User: What chemical problem does this site on RsmD, a 16S rRNA guanine methyltransferase from the Bacteroidota/Chlorobiota group, pose for a 68-residue minibinder?

Target: MGTRATASLRIIAGTFKGKSIPAATSQNVRPTSDRTKEAIFSYLDARYVWDGHTVLDLFAGTGNLGLEALSRGVSSVDFVEAETDVVKRLYSTCHTFGIESQVRIHNVDVATFLEQCSQAFDFILADPPYDWPLIPELPSIILDGNLLLDGGTFILEHDRRHSFDEHPQCVRSKPYGRTIVSIFEP

Starting binder: SILEEAVEKSGLDPARGVPITNKDGTESVMPAVTPEGEEEPYYVQFDPENPDVYSIYTKDGELVLEKQ

Predicted complex (target, then binder):
């Protein structure tokens, strides 16, 4: 609850602009910076009209990325989050935002979710812990698994331990501070 | 308790809310209730097979009551 972290996560643009996203302070949690979040959504805004599009927010955490997408006008977000306590807090956030009809939460680890998922999405957003072991494989899992709708986009935040510059479906990879945002298209 | 009374009085719709797919594959929601005189909601998770069994959480996800 907005304690010593005081780095409140806030919606940057859209219907919920300026609204606070509750975050519990955690020694292992790294929030996406406003700079990085704006870069992601500026890329998508340049290419898409938001209405009618669906989002999968892998490694949801506080819901920072998925909530921003909803604010900008996407039709729905599926959140994936393994930690039950984090799911409970995310639920409360979604209730406070008044978005119950646009959201589903999957309390499951990302690898298990991806093995079982038969639904496809327009945008898939992933901000894994930097040491998550499947980061190198994740773009291929997404793209070969038919999880993106036609014309869809997968966006992955990672650090410099990984590079996707030579991945045939990586269309853009740019650093924002210590975070690299790599973007993939089918 | 005050929380149990709030749940009984509110006529909660167990189907209303953000759908959660739980680790065991079941689906649930957590309808919100605000007890009389309070300003913040609590969230109620009902057992899928027995509505007399439920858990109540704060807005921060803290478990505050389990009813068996």
């Amino acid at each position: 609850m907005g304690t010593r972290a005081t780095a409140s996560l806030r919606i940057i643009a859209g219907t919920f602009k300026g609204k606070s996203i509750p975050a519990a302070t955690s020694q292992n949690v790294r929030p996406t910076s406003d700079r990085t979040k704006e870069a992601i959504f500026s890329y998508l805004d340049a290419r898409y009209v938001w209405d009618g599009h669906t989002v999968l927010d892998l490694f949801a955490g506080t819901g920072n990325l998925g909530l921003e997408a909803l604010s900008r006008g996407v039709s729905s977000v599926d959140f994936v989050e393994a930690e039950t306590d984090v799911v409970k807090r995310l639920y409360s956030t979604c209730h406070t935002f008044g978005i119950e009809s646009q959201v589903r939460i999957h309390n499951v680890d990302v690898a298990t979710f991806l093995e079982q998922c038969s639904q496809a999405f327009d945008f898939i957003l992933a901000d894994p812990p930097y040491d998550w072991p499947l980061i190198p494989e994740l773009p291929s899992i997404i793209l070969d698994g038919n999880l993106l709708l036609d014309g869809g986009t997968f966006i992955l935040e990672h650090d410099r331990r990984h590079s996707f510059d030579e991945h045939p479906q990586c269309v853009r990879s740019k650093p924002y501070g210590r975070t690299i945002v790599s973007i993939f298209e089918p | 308790s005050i929380l149990e009374e709030a749940v009984e009085k509110s006529g909660l719709d167990p189907a209303r809310g953000v759908p959660i797919t739980n680790k065991d594959g079941t689906e649930s929601v957590m309808p919100a209730v605000t007890p009389e005189g309070e300003e913040e909601p609590y969230y109620v998770q009902f057992d899928p097979e027995n509505p007399d069994v439920y858990s109540i959480y704060t807005k921060d996800g803290e478990l505050v009551l389990e009813k068996q």

Advisor: The site joins a strand edge, whose backbone offers hydrogen bonds, to a helix bearing both aromatic and charged side chains. A binder has to fit both surfaces at once. Here the binder's first strand and following loop pair with target Ile105 and Asn107, while its sheet meets target Lys88, Tyr91, Ser92 and His95 on the helix. All structures and binding effects here are model predictions, not experimental findings. Each mutant of the binder is compared with the reference, the best design so far.

User: Would ordering threonine 21 to phenylalanine, glutamate 27 to alanine and aspartate 60 to leucine give me a better binder?

Advisor: No, a far worse one is predicted. Binder Thr21 pairs with the target strand, Glu27 forms a salt bridge with target Arg104, and loop residue Asp60 grazes target Arg89. The mutant cannot be placed reliably, so its contacts are unknown. Crowding the strand or losing the charge pair could contribute.

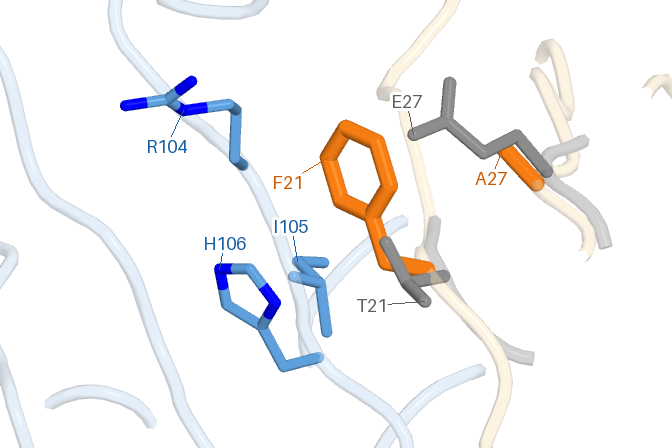
Threonine 21 to phenylalanine and glutamate 27 to alanine, with old side chains gray, new ones orange, and target Arg104, Ile105 and His106 blue. The close-ups each come from a single predicted structure, whose polar contacts are dashed; the text follows the consensus of the predictions, so the two can differ.

User: In the model, do lysine 23 to glutamine and methionine 30 to leucine tighten or loosen the complex?

Advisor: They loosen the modelled complex. Binder Lys23, in a loop, hydrogen-bonds to the backbones of target Ala82 and Asn107, while Met30 on the second strand rests against target Lys88 and Tyr91. No dependable arrangement emerges for the mutant. Its shorter side chains may lack the necessary reach.

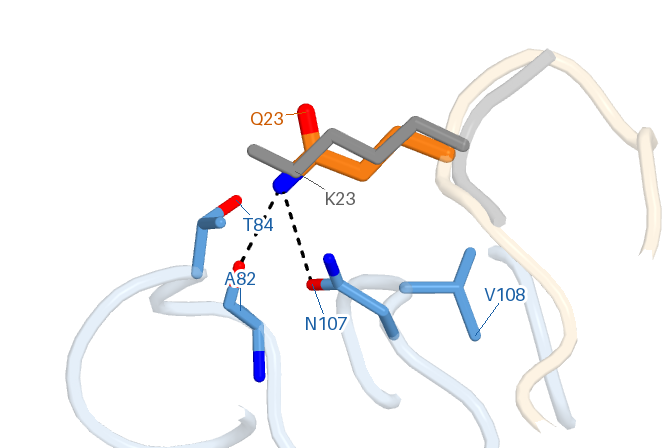
Lysine 23 to glutamine, with target Ala82, Thr84, Asn107 and Val108.

User: If a mutant with glycine 17 to alanine and proline 31 to valine were made, would it lose grip?

Advisor: No, its predicted grip tightens greatly, and it becomes the reference. Both positions only skim the target, before and after. Elsewhere, binder Ile20 trades target Val87 and Tyr91 for Ile105, Thr21 gains packing and a hydrogen bond with target His106, and Val18 loses its hydrogen bond to target Tyr91. Alanine may stiffen the loop, and valine generally suits a strand better than proline, but neither mutation can be credited alone.

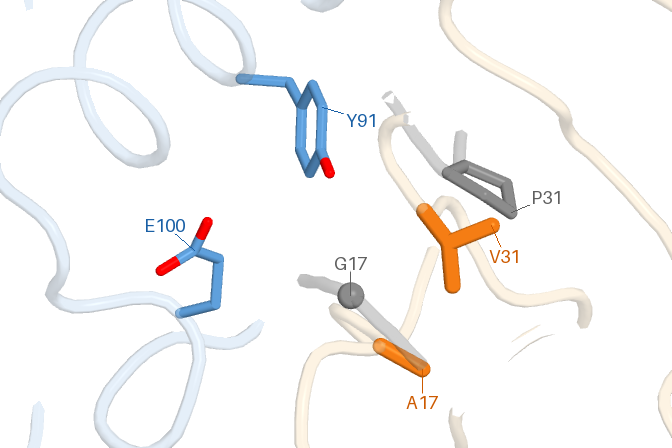
Glycine 17 to alanine and proline 31 to valine, with target Tyr91 and Glu100.

User: Is the mutant with arginine 16 to valine and valine 31 to tryptophan stronger or weaker than the reference?

Advisor: Weaker, by prediction. Loop position 16 brushes target Glu100, and as valine also Tyr91, while position 31 stays at the fringe of target Tyr91. These faint contacts do not explain the loss.

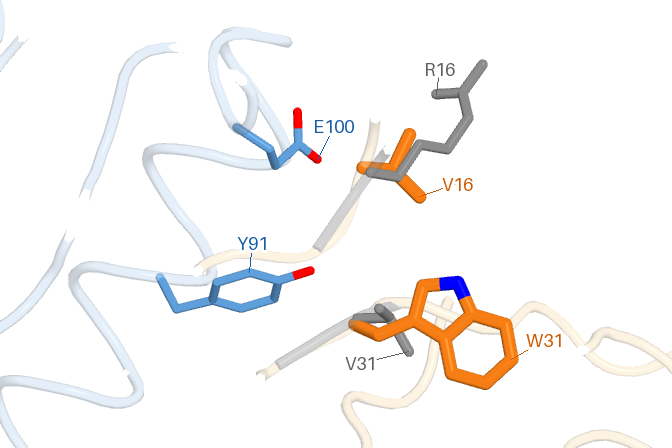
Arginine 16 to valine and valine 31 to tryptophan, with target Tyr91 and Glu100.

User: Will the target be bound less tightly after glycine 61 to valine?

Advisor: No, more tightly in the model, so this mutation is carried forward. The loop glycine hardly reaches target Lys88, whereas valine lies against both Lys88 and Arg89. Those charged residues have long hydrocarbon stems, which plausibly suit a small nonpolar partner.

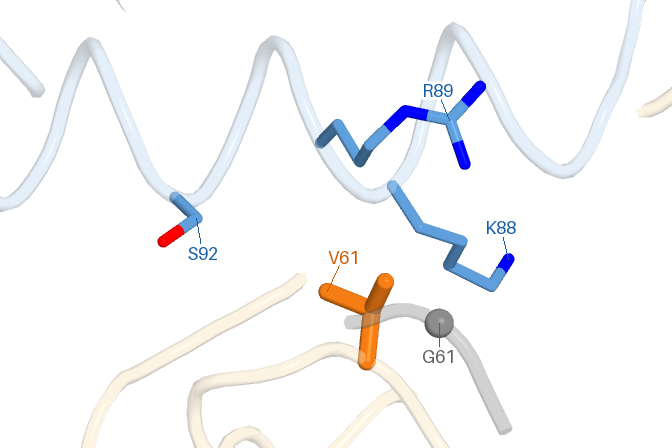
Glycine 61 to valine, with target Lys88, Arg89 and Ser92.

User: Would ordering proline 19 to aspartate with tyrosine 43 to tryptophan give me a better binder?

Advisor: No, the prediction is a much worse binder. Asp19 keeps the first strand's backbone bond to target Ile105 but loses proline's contact with target Arg104. On the third strand, Trp43 still covers target Tyr91, Ser92 and His95, but lacks tyrosine's hydrogen bond to Ser92. Either loss could matter.

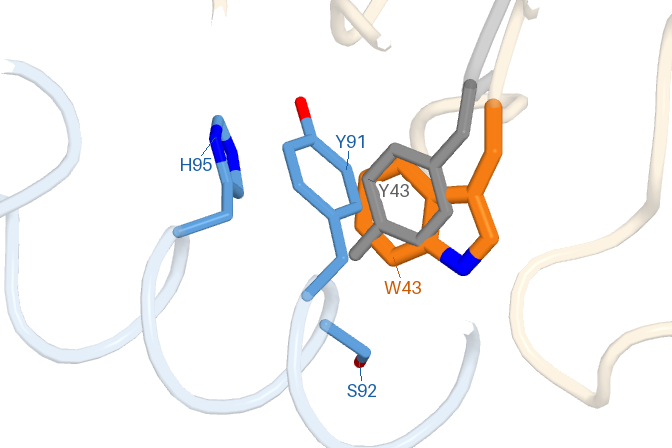
Tyrosine 43 to tryptophan, with target Tyr91, Ser92 and His95.

User: Does alanine 15 to aspartate tighten or loosen the modelled complex?

Advisor: Neither; predicted binding is about unchanged, and the reference stays. Binder Ala15 has no lasting target contact, and aspartate only grazes target Glu100 and Ser101. This loop side chain seems too peripheral to count for much.

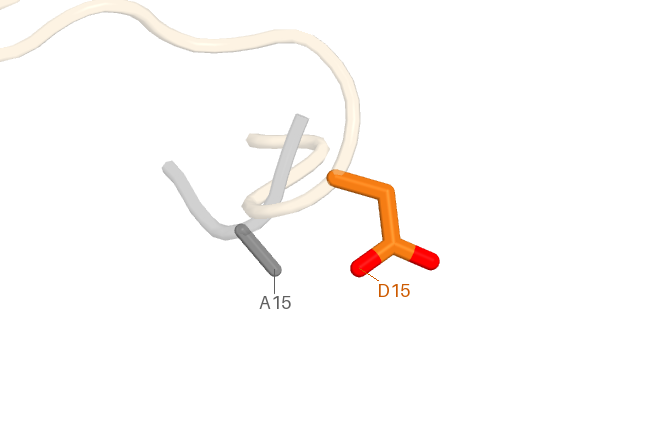
Alanine 15 to aspartate, with the old binder overlaid on the new pose and no target residue near enough to draw.

User: Would a mutant with methionine 30 to tyrosine and valine 61 to aspartate lose grip?

Advisor: Yes, its computed grip loosens sharply. In the reference, Met30 leans on target Lys88 and Tyr91, and Val61 on target Lys88 and Arg89. The mutant has no trustworthy placement. Aspartate might seem a natural partner for those positive charges, but it gives up nonpolar surface. The bulkier tyrosine could equally be responsible.

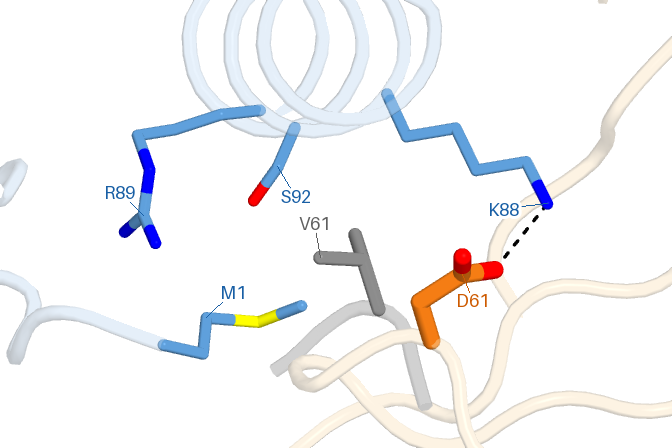
Valine 61 to aspartate, with target Met1, Lys88, Arg89 and Ser92.

User: Is the alanine 32 to asparagine mutant stronger or weaker than the reference?

Advisor: Weaker in the model. This second-strand position keeps its backbone bond to target Tyr91 and its contact with His95. Asparagine even adds a hydrogen bond to that histidine, and binder Val31 gains one to target Tyr91. The added bonds may not repay the cost of stripping water from an amide.

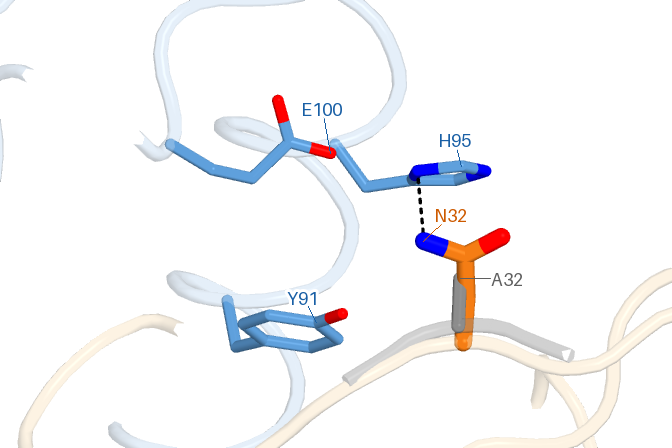
Alanine 32 to asparagine, with target Tyr91, His95 and Glu100.

User: Will the target be bound less tightly after isoleucine 20 to asparagine and tyrosine 43 to phenylalanine?

Advisor: Yes, far less tightly, the model predicts. Binder Ile20 nestles against target Ile105, which asparagine scarcely reaches. Phe43 preserves the ring contacts but has no hydroxyl for target Ser92. A new salt bridge from binder Arg16 to target Glu100 apparently cannot compensate.

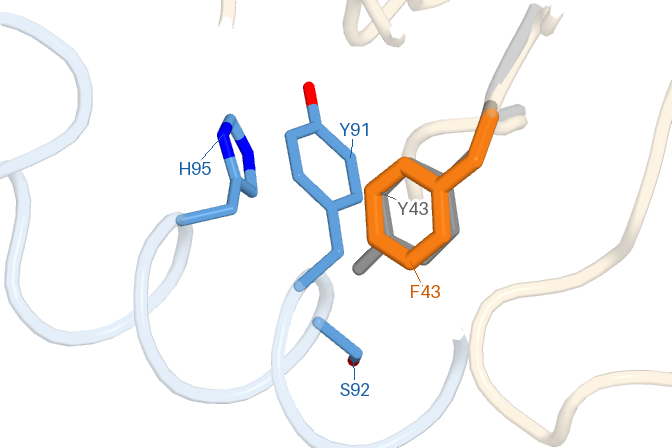
Tyrosine 43 to phenylalanine, with target Tyr91, Ser92 and His95.

User: Would ordering valine 31 to leucine, tyrosine 43 to asparagine and lysine 59 to leucine give me a better binder?

Advisor: No, a far worse one is expected. Positions 31 and 59 remain marginal contacts. Asn43 hydrogen-bonds to target Ser92 and touches Tyr91, but no longer packs against Ser92 or His95. Binder Ala32 and Val61 gain contacts with target Tyr91 and Asp85, respectively. Position 43 may need both ring and hydroxyl, although each replacement comes with other mutations.

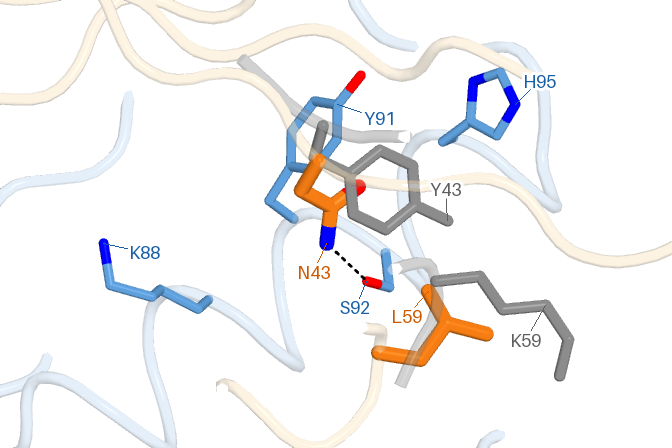
Tyrosine 43 to asparagine and lysine 59 to leucine, with target Lys88, Tyr91, Ser92 and His95.

User: In the model, does valine 18 to leucine tighten or loosen the complex?

Advisor: Neither; modelled binding is about the same, so valine stays. From the first strand it sits among target Tyr91, Glu100, Val103 and Ile105. Leucine also reaches target Cys94 and Arg104, but binder Ile20 loses contact with target Ile105. The changes may cancel.

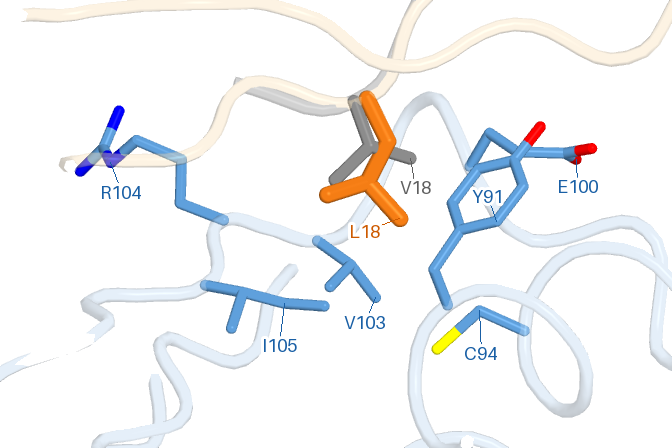
Valine 18 to leucine, with target Tyr91, Cys94, Glu100, Val103, Arg104 and Ile105.

User: If the asparagine 22 to histidine mutant were made, would it lose grip?

Advisor: No, its predicted grip stays about the same, and the reference stands. Either first-strand residue merely brushes target Asn107. Neighbouring contacts shuffle, with binder Ile20 moving from target Ile105 to Val87, for example, to no apparent net benefit.

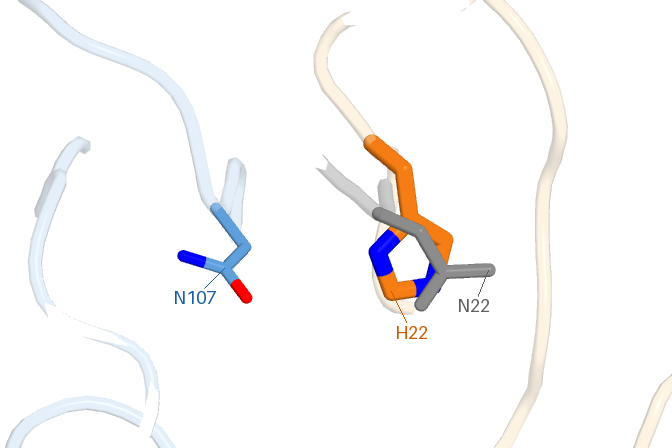
Asparagine 22 to histidine, with target Asn107.

User: Is the mutant with threonine 21 to asparagine and lysine 23 to asparagine stronger or weaker?

Advisor: It is predicted to be weaker. The backbone pairing survives, as do position 21's contacts with target His106. Position 23 shifts its packing from target Asn107 to Val108, and binder Ile20 gains target Val87. The contacts explain little, though asparagine's lower preference for strands may matter.

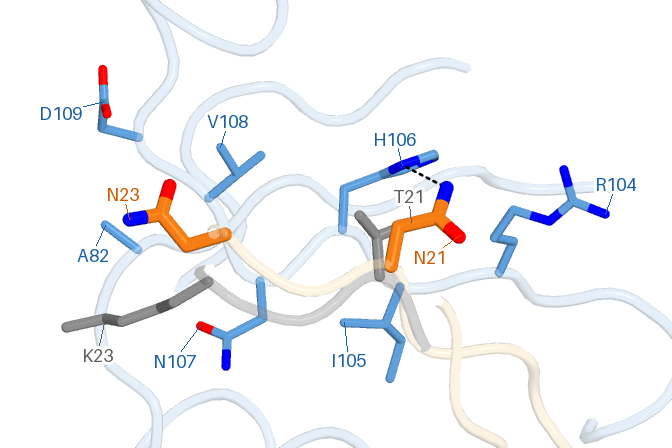
Threonine 21 to asparagine and lysine 23 to asparagine, with target Ala82 and Arg104 through Asp109.

User: Will the target be bound less tightly after valine 18 to asparagine and asparagine 22 to tyrosine?

Advisor: Yes, much less tightly by prediction. Binder Val18 occupies a largely nonpolar patch between the target's helix and strand, while Asn22 is peripheral. The mutant's placement is uncertain. A polar amide in that patch is a plausible cause, but the tyrosine cannot be excluded.

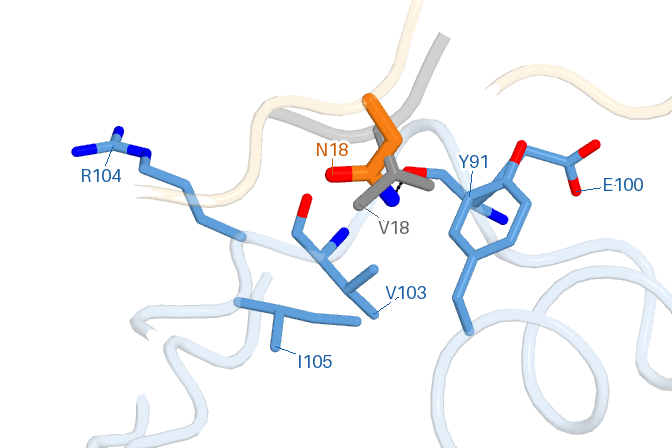
Valine 18 to asparagine, with target Tyr91, Glu100, Val103, Arg104 and Ile105.

User: Would ordering isoleucine 2 to leucine, tyrosine 57 to phenylalanine and leucine 65 to glutamate give me a better binder?

Advisor: Yes, a better one is predicted, and it becomes the reference. On the fourth strand, Phe57 rests on target Lys88 as tyrosine does. Position 2 in the helix and position 65 in the fifth strand make no persistent target contact either way. Binder Ala15 gains a backbone bond with target Ser101, while Met30 leaves target Lys88. The benefit may be indirect and cannot be assigned to one mutation.

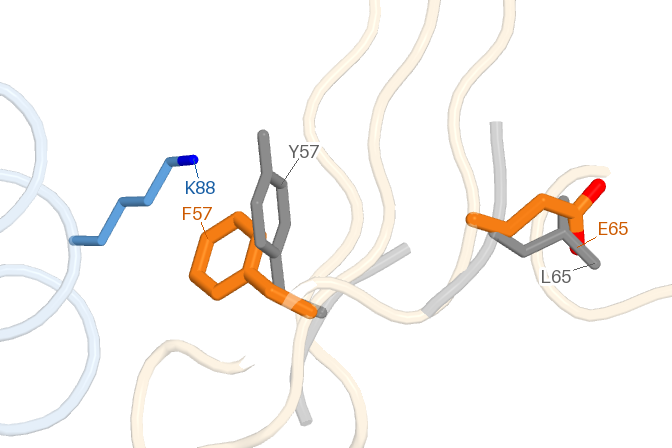
Tyrosine 57 to phenylalanine and leucine 65 to glutamate, with target Lys88.

User: Which design is best overall?

Advisor: The current reference, which carries Leu2, Ala17, Val31, Phe57, Val61 and Glu65. It is predicted to bind far better than the start, with a confidently modelled interface.

Final binder: SLLEEAVEKSGLDPARAVPITNKDGTESVMVAVTPEGEEEPYYVQFDPENPDVYSIFTKDVELVEEKQ

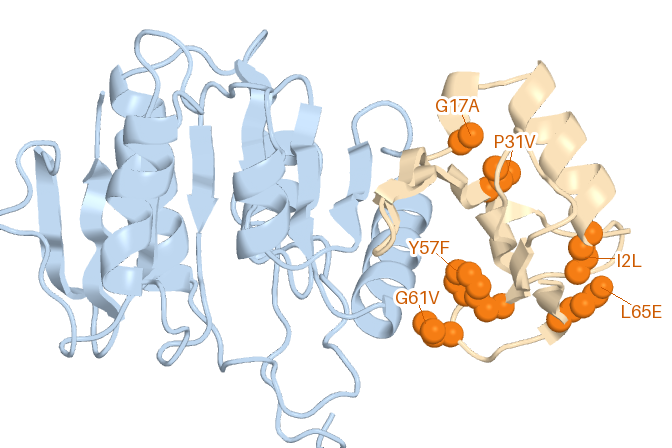
The final complex, with the target pale blue, the binder pale orange and side chains that differ from the start as orange spheres.

User: What does this target want from a binder?

Advisor: The predictions favor backbone pairing from binder positions 19, 21 and 23 to target Ile105 and Asn107, with proline, threonine and lysine retained there. Beside these they favor aliphatic side chains: valine or leucine at 18 and isoleucine at 20. Ala17 and Val31 help as a pair, perhaps by shaping the backbone, and in the final model binder Arg16 forms a salt bridge with target Glu100.

Against the helix, they favor binder Tyr43, offering its ring to target Tyr91 and His95 and its hydroxyl to Ser92, alongside flexible Met30 and small Ala32. Nonpolar Phe57 and Val61 cover target Lys88, and the valine, the only gain traced to a single mutation, also reaches target Arg89.

They argue against asparagine at 32, despite its extra hydrogen bond. Less certainly, because those mutations come in combinations, they also discourage polar replacements at 18, 20 and 61, a bulky ring at 21, and giving up tyrosine at 43.